Engineer: The target is a YbaB/EbfC family nucleoid-associated protein from Actinomycetes.

Target sequence: MDLTAARIDEINRELGTLEGHAESRSGLVEAVVGVCHELRSLSIDPRVYRERDVEALAGDITEAMRAACAEVDRKAFAVGRVLLPDGADSATAALAYDPLLHELEKLIGKGPNESRW

Starting minibinder: SRERRRRLIKEALEPILDGMEEKAEEKGEDVEVTIEPGGVHFSLALVAYEIMKALGLEIPEEVKELAREVAEELQ

Predicted structure:
Amino acid sequence: MDLTAARIDEINRELGTLEGHAESRSGLVEAVVGVCHELRSLSIDPRVYRERDVEALAGDITEAMRAACAEVDRKAFAVGRVLLPDGADSATAALAYDPLLHELEKLIGKGPNESRW
Amino acid sequence: SRERRRRLIKEALEPILDGMEEKAEEKGEDVEVTIEPGGVHFSLALVAYEIMKALGLEIPEEVKELAREVAEELQ
Repeated sequence: MDLTAARIDEINRELGTLEGHAESRSGLVEAVVGVCHELRSLSIDPRVYRERDVEALAGDITEAMRAACAEVDRKAFAVGRVLLPDGADSATAALAYDPLLHELEKLIGKGPNESRW
Repeated sequence: SRERRRRLIKEALEPILDGMEEKAEEKGEDVEVTIEPGGVHFSLALVAYEIMKALGLEIPEEVKELAREVAEELQ
């Protein structure tokens, strides 16, 4: 398969428009992230102050963020599947997909890190 | 220090809850908090910092320091 610079540019532009969004299971926190897992929006429902559970709030934020990142990764895989062998799963494709996505993932530290807390 | 970060994040989240309640009382209605930080990489420390800013809270220096440390690590 032969890719032109124009097609590569189009794929990269499409990646830049992708967003993943998710709520925590409680429904109290919603997050929207971009393809680099950068936080674009976070919303917190006012019901959180009535429950006054700090641990639950921290968990809800973390859960919403992680779920949103998983969603954008799935979308990015769908954009890049033309470049991958048949039979690749979404997790494998995300790791092997487009050098730009791989480089951006290094910037956000997707491995084990303390920022989860 | 992982334990220090966890402590500071939890210490920031309590004033956030108080601030949301205070704003609701001032407005006479519940208030949803929304932040749009324009490209902040994920970290609970950075998220907490941005929420405190959005609520107009006084941010403890230890929380500001943690946010700077995390932002530098993500560079």

Analyst: All structures and binding effects here are model predictions, so experiments might show something different.

Engineer: The first candidate is R2→S + I35→V. Binder R2, in the first helix, grazes target E114. I35, on the binder's strand, rests against target L42 and shares a backbone hydrogen bond with it. What is the net effect on binding?

Analyst: No net effect is predicted, so the starting design remains the incumbent. S2 has no lasting contact, V35 keeps the interactions with target L42, and binder L46, Y49 and A67 now meet target W117. Valine, being beta-branched like isoleucine, probably suits the strand equally well.

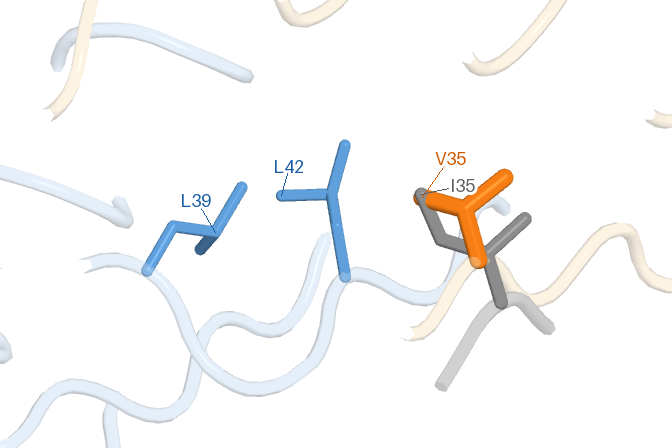
I35→V beside target L39 and L42, with the old side chain gray, the new one orange and target residues blue. Only one of the repeated predictions is pictured each time, with dashes for its possible hydrogen bonds; the text follows the consensus of the predictions, so the two can differ.

Engineer: Binder V47, in the second helix, lightly brushes target L39, L42 and I61. Is the V47→F candidate a poorer binder than the incumbent?

Analyst: Yes, it is predicted to be far poorer. No reliable bound arrangement emerges, so there are no new contacts to describe. A phenyl ring may simply be too large for the space between these hydrophobic residues.

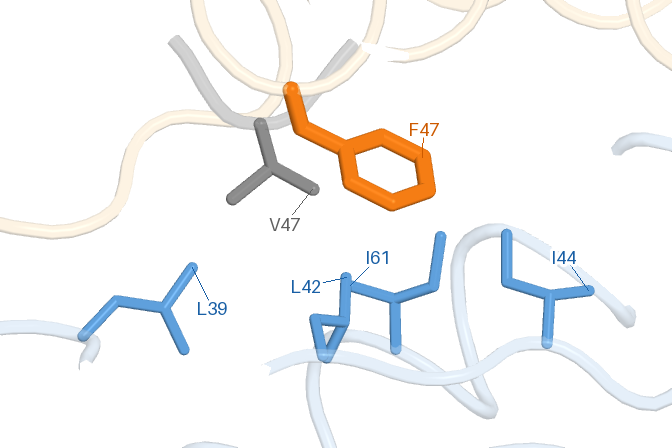
V47→F with target L39, L42, I44 and I61.

Engineer: Take R2→A alone, replacing the binder arginine that skims target E114. Does binding rise?

Analyst: No, predicted binding stays flat. Like serine, alanine makes no persistent contact here, which suggests that the arginine's long, charged side chain contributes little.

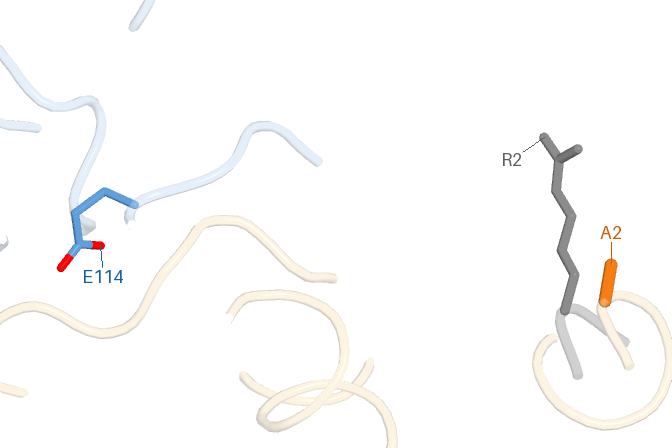
R2→A with target E114.

Engineer: Judge V40→A + H41→F, in the loop after the binder's strand. V40 has a backbone hydrogen bond to target L39, while H41 only just reaches target C36 and E38. Does binding drop?

Analyst: No, it holds steady in the prediction. A40 keeps the backbone bond, and F41 lies against target C36, H37 and E38. Binder E14 also gains a salt bridge to target R52, and binder L74 meets target R116. The added contacts bring no net benefit, though the mutations could be offsetting each other.

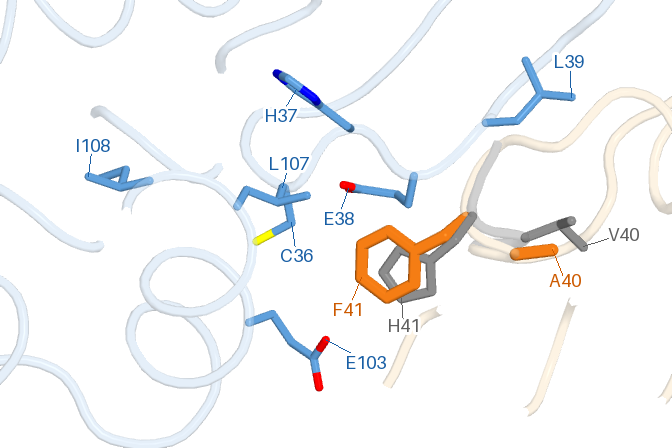
V40→A + H41→F with target residues including C36, H37, E38 and L39.

Engineer: Could V40→M, at that same binder position bonded to target L39, boost affinity?

Analyst: Yes, it is predicted to boost binding, and this candidate becomes the incumbent. M40 retains the backbone bond, binder G39 adds its own to target L39, and binder V47 settles against target L42. Methionine may let the loop sit more snugly along the target's strand, since the gains come through other binder residues.

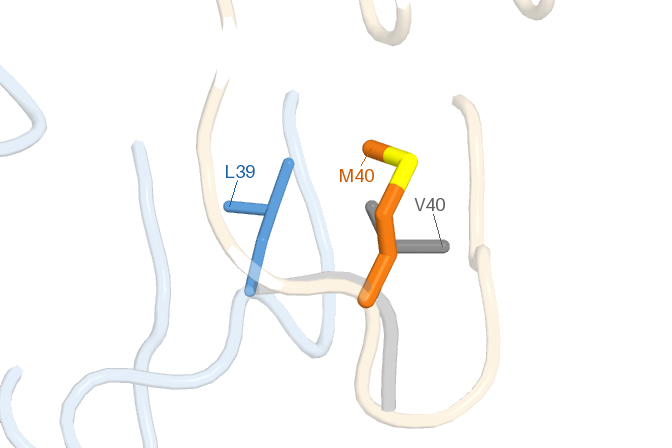
V40→M beside target L39.

Engineer: Next is F42→Y + L44→Y. Binder F42, in the loop, contacts target I61 and M65. Binder L44, in the second helix, contacts target A58, I61 and W117. What is the net effect?

Analyst: A net loss in predicted binding. Y42 touches target L39 and M65, while Y44 spreads across target I61, T62, M65, S115, R116 and W117. Binder V47 loses its hold on target L42 and I61. The added bulk and hydroxyls may disturb a close hydrophobic fit, but neither tyrosine can be blamed individually.

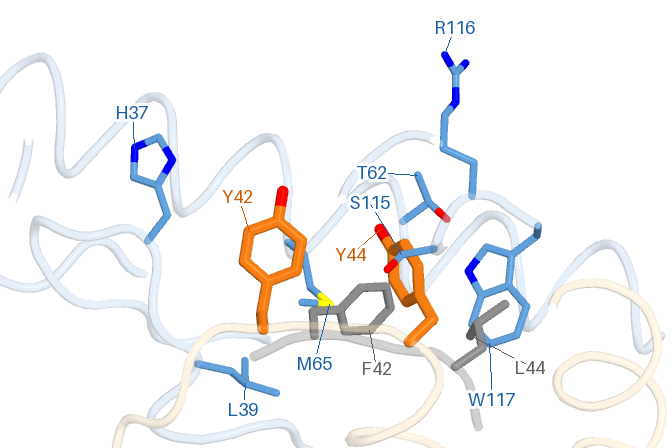
F42→Y + L44→Y with target residues including L39, T62, M65 and W117.

Engineer: Consider L17→Y + M40→N. Binder L17, in the first helix, nestles among target V48, Y49, R52 and L57, and M40 bonds to the backbone of target L39. Is this a poorer binder?

Analyst: Yes, it is modelled as poorer. Y17 keeps those neighbours, adds target V54 and hydrogen-bonds to the backbone of target D53. Binder R6 and I16 gain contacts with target E55 and L57, respectively. However, N40's backbone bond shifts to target E38, binder G39 releases target L39, and binder E21 and A24 come away from target Y49. Disruption at either the loop or the helix could be responsible.

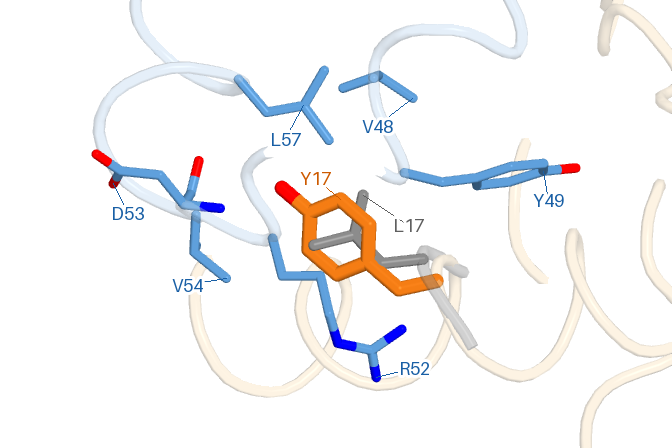
L17→Y among target V48, Y49, R52, D53, V54 and L57.

Engineer: On the binder's strand, T34 hydrogen-bonds to target S43. Does binding rise after T34→S?

Analyst: No, computed binding stays flat. Serine retains a hydroxyl and the bond to target S43, so threonine's extra methyl group appears dispensable.

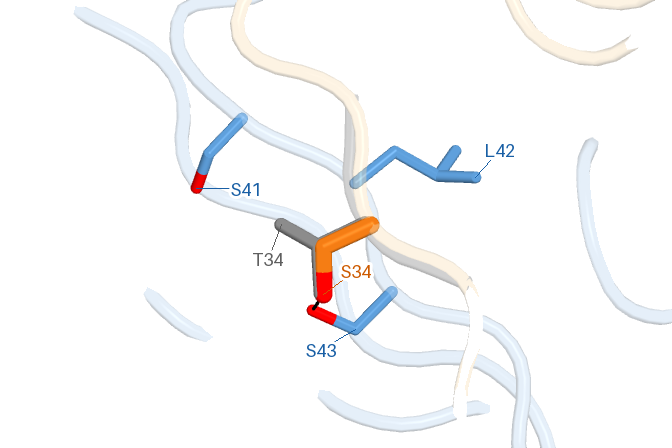
T34→S alongside target S41, L42 and S43.

Engineer: Judge F42→L + I51→L. Binder F42 leans on target I61 and M65, and binder I51, in the second helix, on target I44. Does binding drop?

Analyst: No, predicted binding climbs sharply, making this the incumbent. Binder L42 contacts target H37, L39 and M65, L51 stays against target I44, and binder M40 now also nestles against target L39. A smaller, nonaromatic side chain at position 42 may fit better between the target's strand and helix. Still, the mutations arrive together, so the credit belongs to the pair.

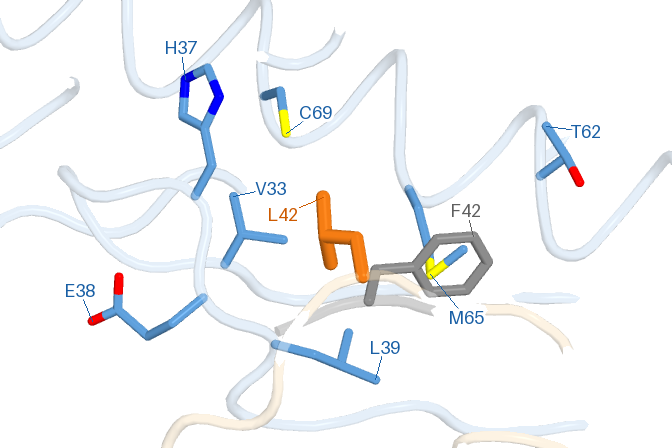
F42→L with target residues including H37, L39 and M65.

Engineer: Binder E21, in the first helix, lies against target Y49 and forms a salt bridge with target R52. Could E21→G boost affinity?

Analyst: No, it is expected to reduce binding greatly, and the complex has no dependable predicted pose. Glycine removes both the charge and the side-chain surface, and it also tends to destabilize helices. Any of these could contribute.

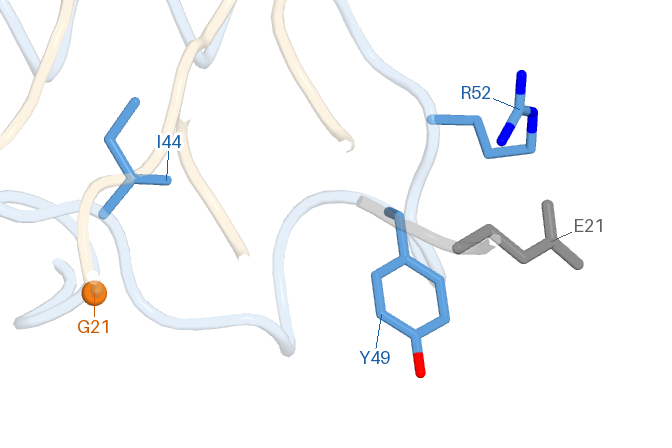
E21→G, overlaid on the earlier design's pose, with target I44, Y49 and R52.

Engineer: Binder A54, in the second helix, has no stable contact with the target. What is the net effect of A54→K?

Analyst: No net effect is predicted. Lysine finds no partner either, probably because it sits too far from the target for its charge to matter.

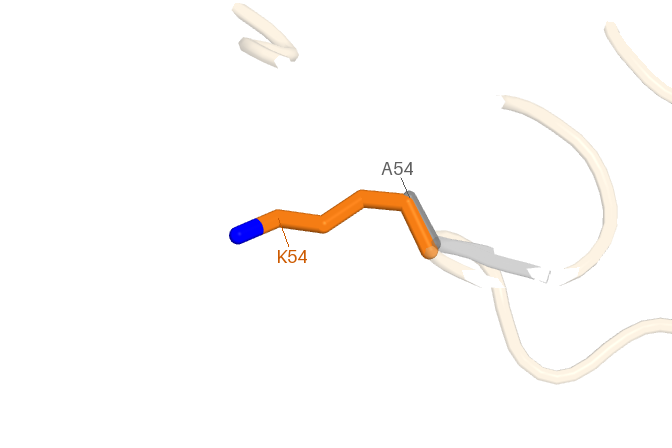
A54→K, with no target residue near enough to draw.

Engineer: Now E36→D + H41→Q, both in the binder's loop. E36 has only glancing contact with target R40 and S41, and H41 has no steady partner in the incumbent. Is this a poorer binder?

Analyst: No, it is predicted to be equivalent. D36 hydrogen-bonds to target S41, while Q41 stays unengaged. The new bond may do little more than replace one with water.

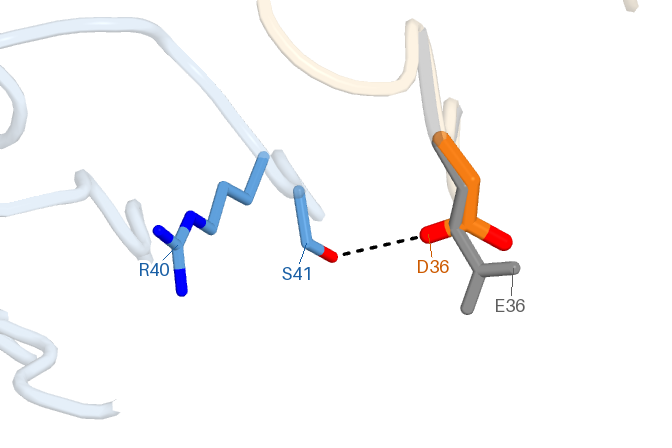
E36→D beside target R40 and S41.

Engineer: Binder P15 sits in the first helix, without any sustained target contact. Does binding rise after P15→L?

Analyst: Yes, predicted binding rises, and this becomes the incumbent. L15 does not engage the target either, and binder K10 stops resting against target E55 while keeping its salt bridge, so the contacts do not explain the gain. Proline lacks the backbone hydrogen that helical bonding needs, and replacing it may steady the helix that presents binder L13, L17 and E21.

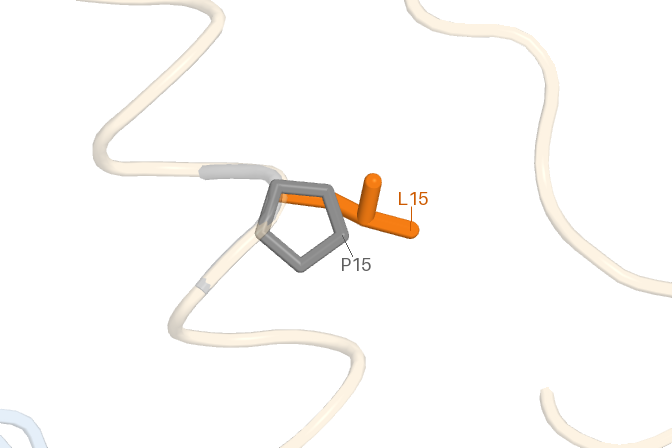
P15→L, with no target residue close enough to show.

Engineer: Judge D30→E. Binder D30, in the loop before the strand, touches target P46, hydrogen-bonds to target Y49 and forms a salt bridge with target R50. Does binding drop?

Analyst: No, modelled binding holds steady. The longer glutamate keeps the P46 contact and the salt bridge but loses the bond to target Y49, which therefore seems to add little.

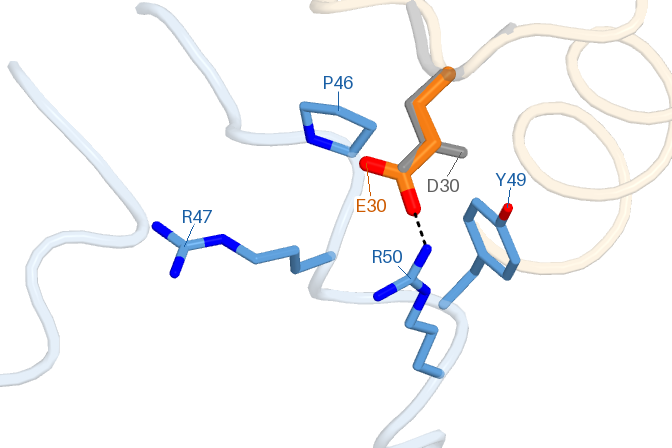
D30→E with target P46, R47, Y49 and R50.

Engineer: Binder L17 is still surrounded by target V48, Y49, R52 and L57. Could L17→F boost affinity?

Analyst: No, binding is expected to stay level. The ring keeps those contacts and reaches target D53 and V54, while binder I9 meets target W117 and binder M20 meets target Y49. The site apparently has room for an aromatic ring, but leucine may already cover the useful hydrophobic surface.

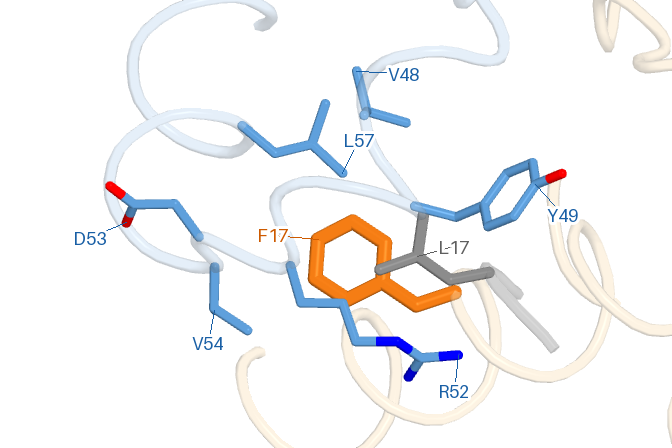
L17→F among target V48, Y49, R52, D53, V54 and L57.

Engineer: Binder K10, in the first helix, rests on target V54 and forms a salt bridge with target E55. What is the net effect of K10→D?

Analyst: None is predicted, despite the reversed charge. D10 still touches target V54, but the salt bridge is gone. That pairing may be worth little because surrounding water screens the charges.

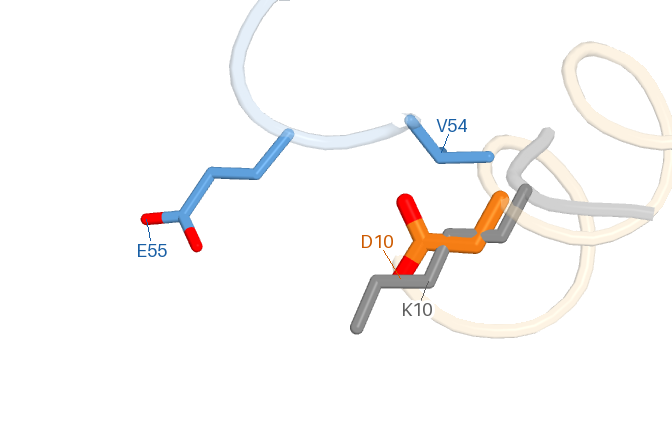
K10→D beside target V54 and E55.

Engineer: D30→S replaces the binder aspartate that engages target P46, Y49 and R50. Is this candidate poorer than the incumbent?

Analyst: No, it is computed to be equivalent. Serine keeps only the contact with target P46, and binder I9 picks up target W117. Even the salt bridge to target R50 appears optional.

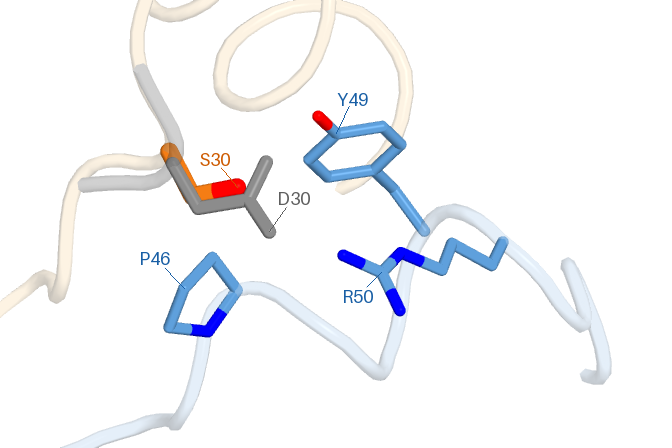
D30→S with target P46, Y49 and R50.

Engineer: Take D30→E + V33→I. Binder D30 has those same partners, and V33, on the binder's strand, shares a backbone hydrogen bond with target I44. Does binding rise?

Analyst: No, it stays flat in the prediction. E30 again keeps target P46 and R50 without bonding to Y49, and I33 preserves the strand pairing. Because that bond runs through the backbone, a similar side chain probably makes little difference.

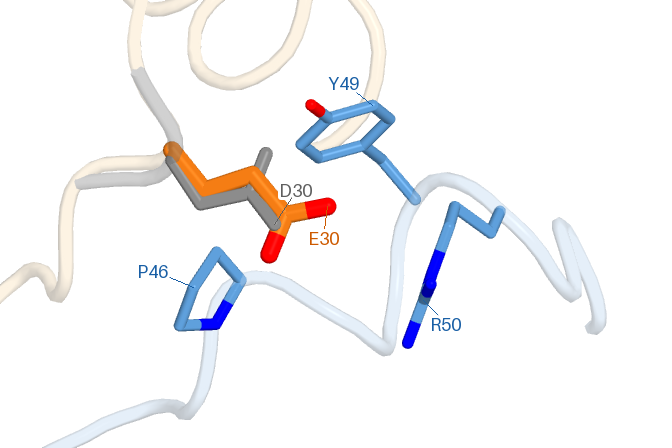
D30→E near target P46, Y49 and R50.

Engineer: Judge L42→Y. This binder leucine contacts target H37, L39, M65 and W117. Does binding drop?

Analyst: Yes, predicted binding drops. Y42 touches target I61, M65 and S115 and hydrogen-bonds to target T62, but leaves H37, L39 and W117. Binder M40 also stops nestling against target L39, although binder R6, I9 and K10 gain target W117. Like the original phenylalanine, tyrosine lies toward the target's helix here, which suggests that leucine better supports the loop's fit against the target's strand.

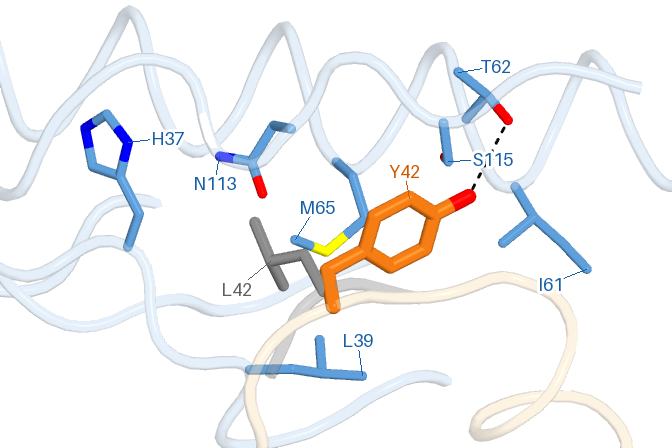
L42→Y with target residues including H37, L39, I61, T62 and M65.

Engineer: Which design comes out best overall?

Analyst: The incumbent carrying P15→L + V40→M + F42→L + I51→L. It is predicted to bind far better than the starting design, and its modelled interface is confident.

Final sequence: SRERRRRLIKEALELILDGMEEKAEEKGEDVEVTIEPGGMHLSLALVAYELMKALGLEIPEEVKELAREVAEELQ

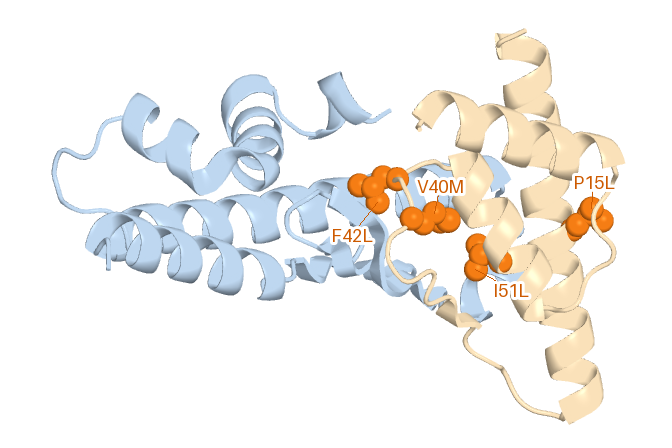
The final complex, with the target pale blue, the binder pale orange and the side chains changed from the start as orange spheres.

Engineer: What does this target want from a binder?

Analyst: The predictions favor backbone pairing along the target's strand, flanked by closely fitted hydrophobic side chains. Binder V33 and I35 pair with target I44 and L42, and binder G39 and M40 with target L39. Methionine is the favored residue at binder position 40, as is leucine at 42 together with leucine at 51. Aliphatic side chains at binder positions 44 and 47 cover target L42, A58 and I61.

Along the binder's first helix, hydrophobic L13, L17 and M20 cover the patch around target V48, V54 and L57, with phenylalanine also tolerated at 17. The predictions favor keeping glutamate at 21, against target Y49 and R52, and leucine over proline at 15. The charges at binder positions 2, 10 and 30 seem negotiable.

They argue against phenylalanine at binder position 47, tyrosine at 42 and glycine at 21, and against the combinations F42→Y + L44→Y and L17→Y + M40→N. Extra contacts alone often leave predicted binding unchanged, and candidates that loosen the loop's hold on target L39 fare worse.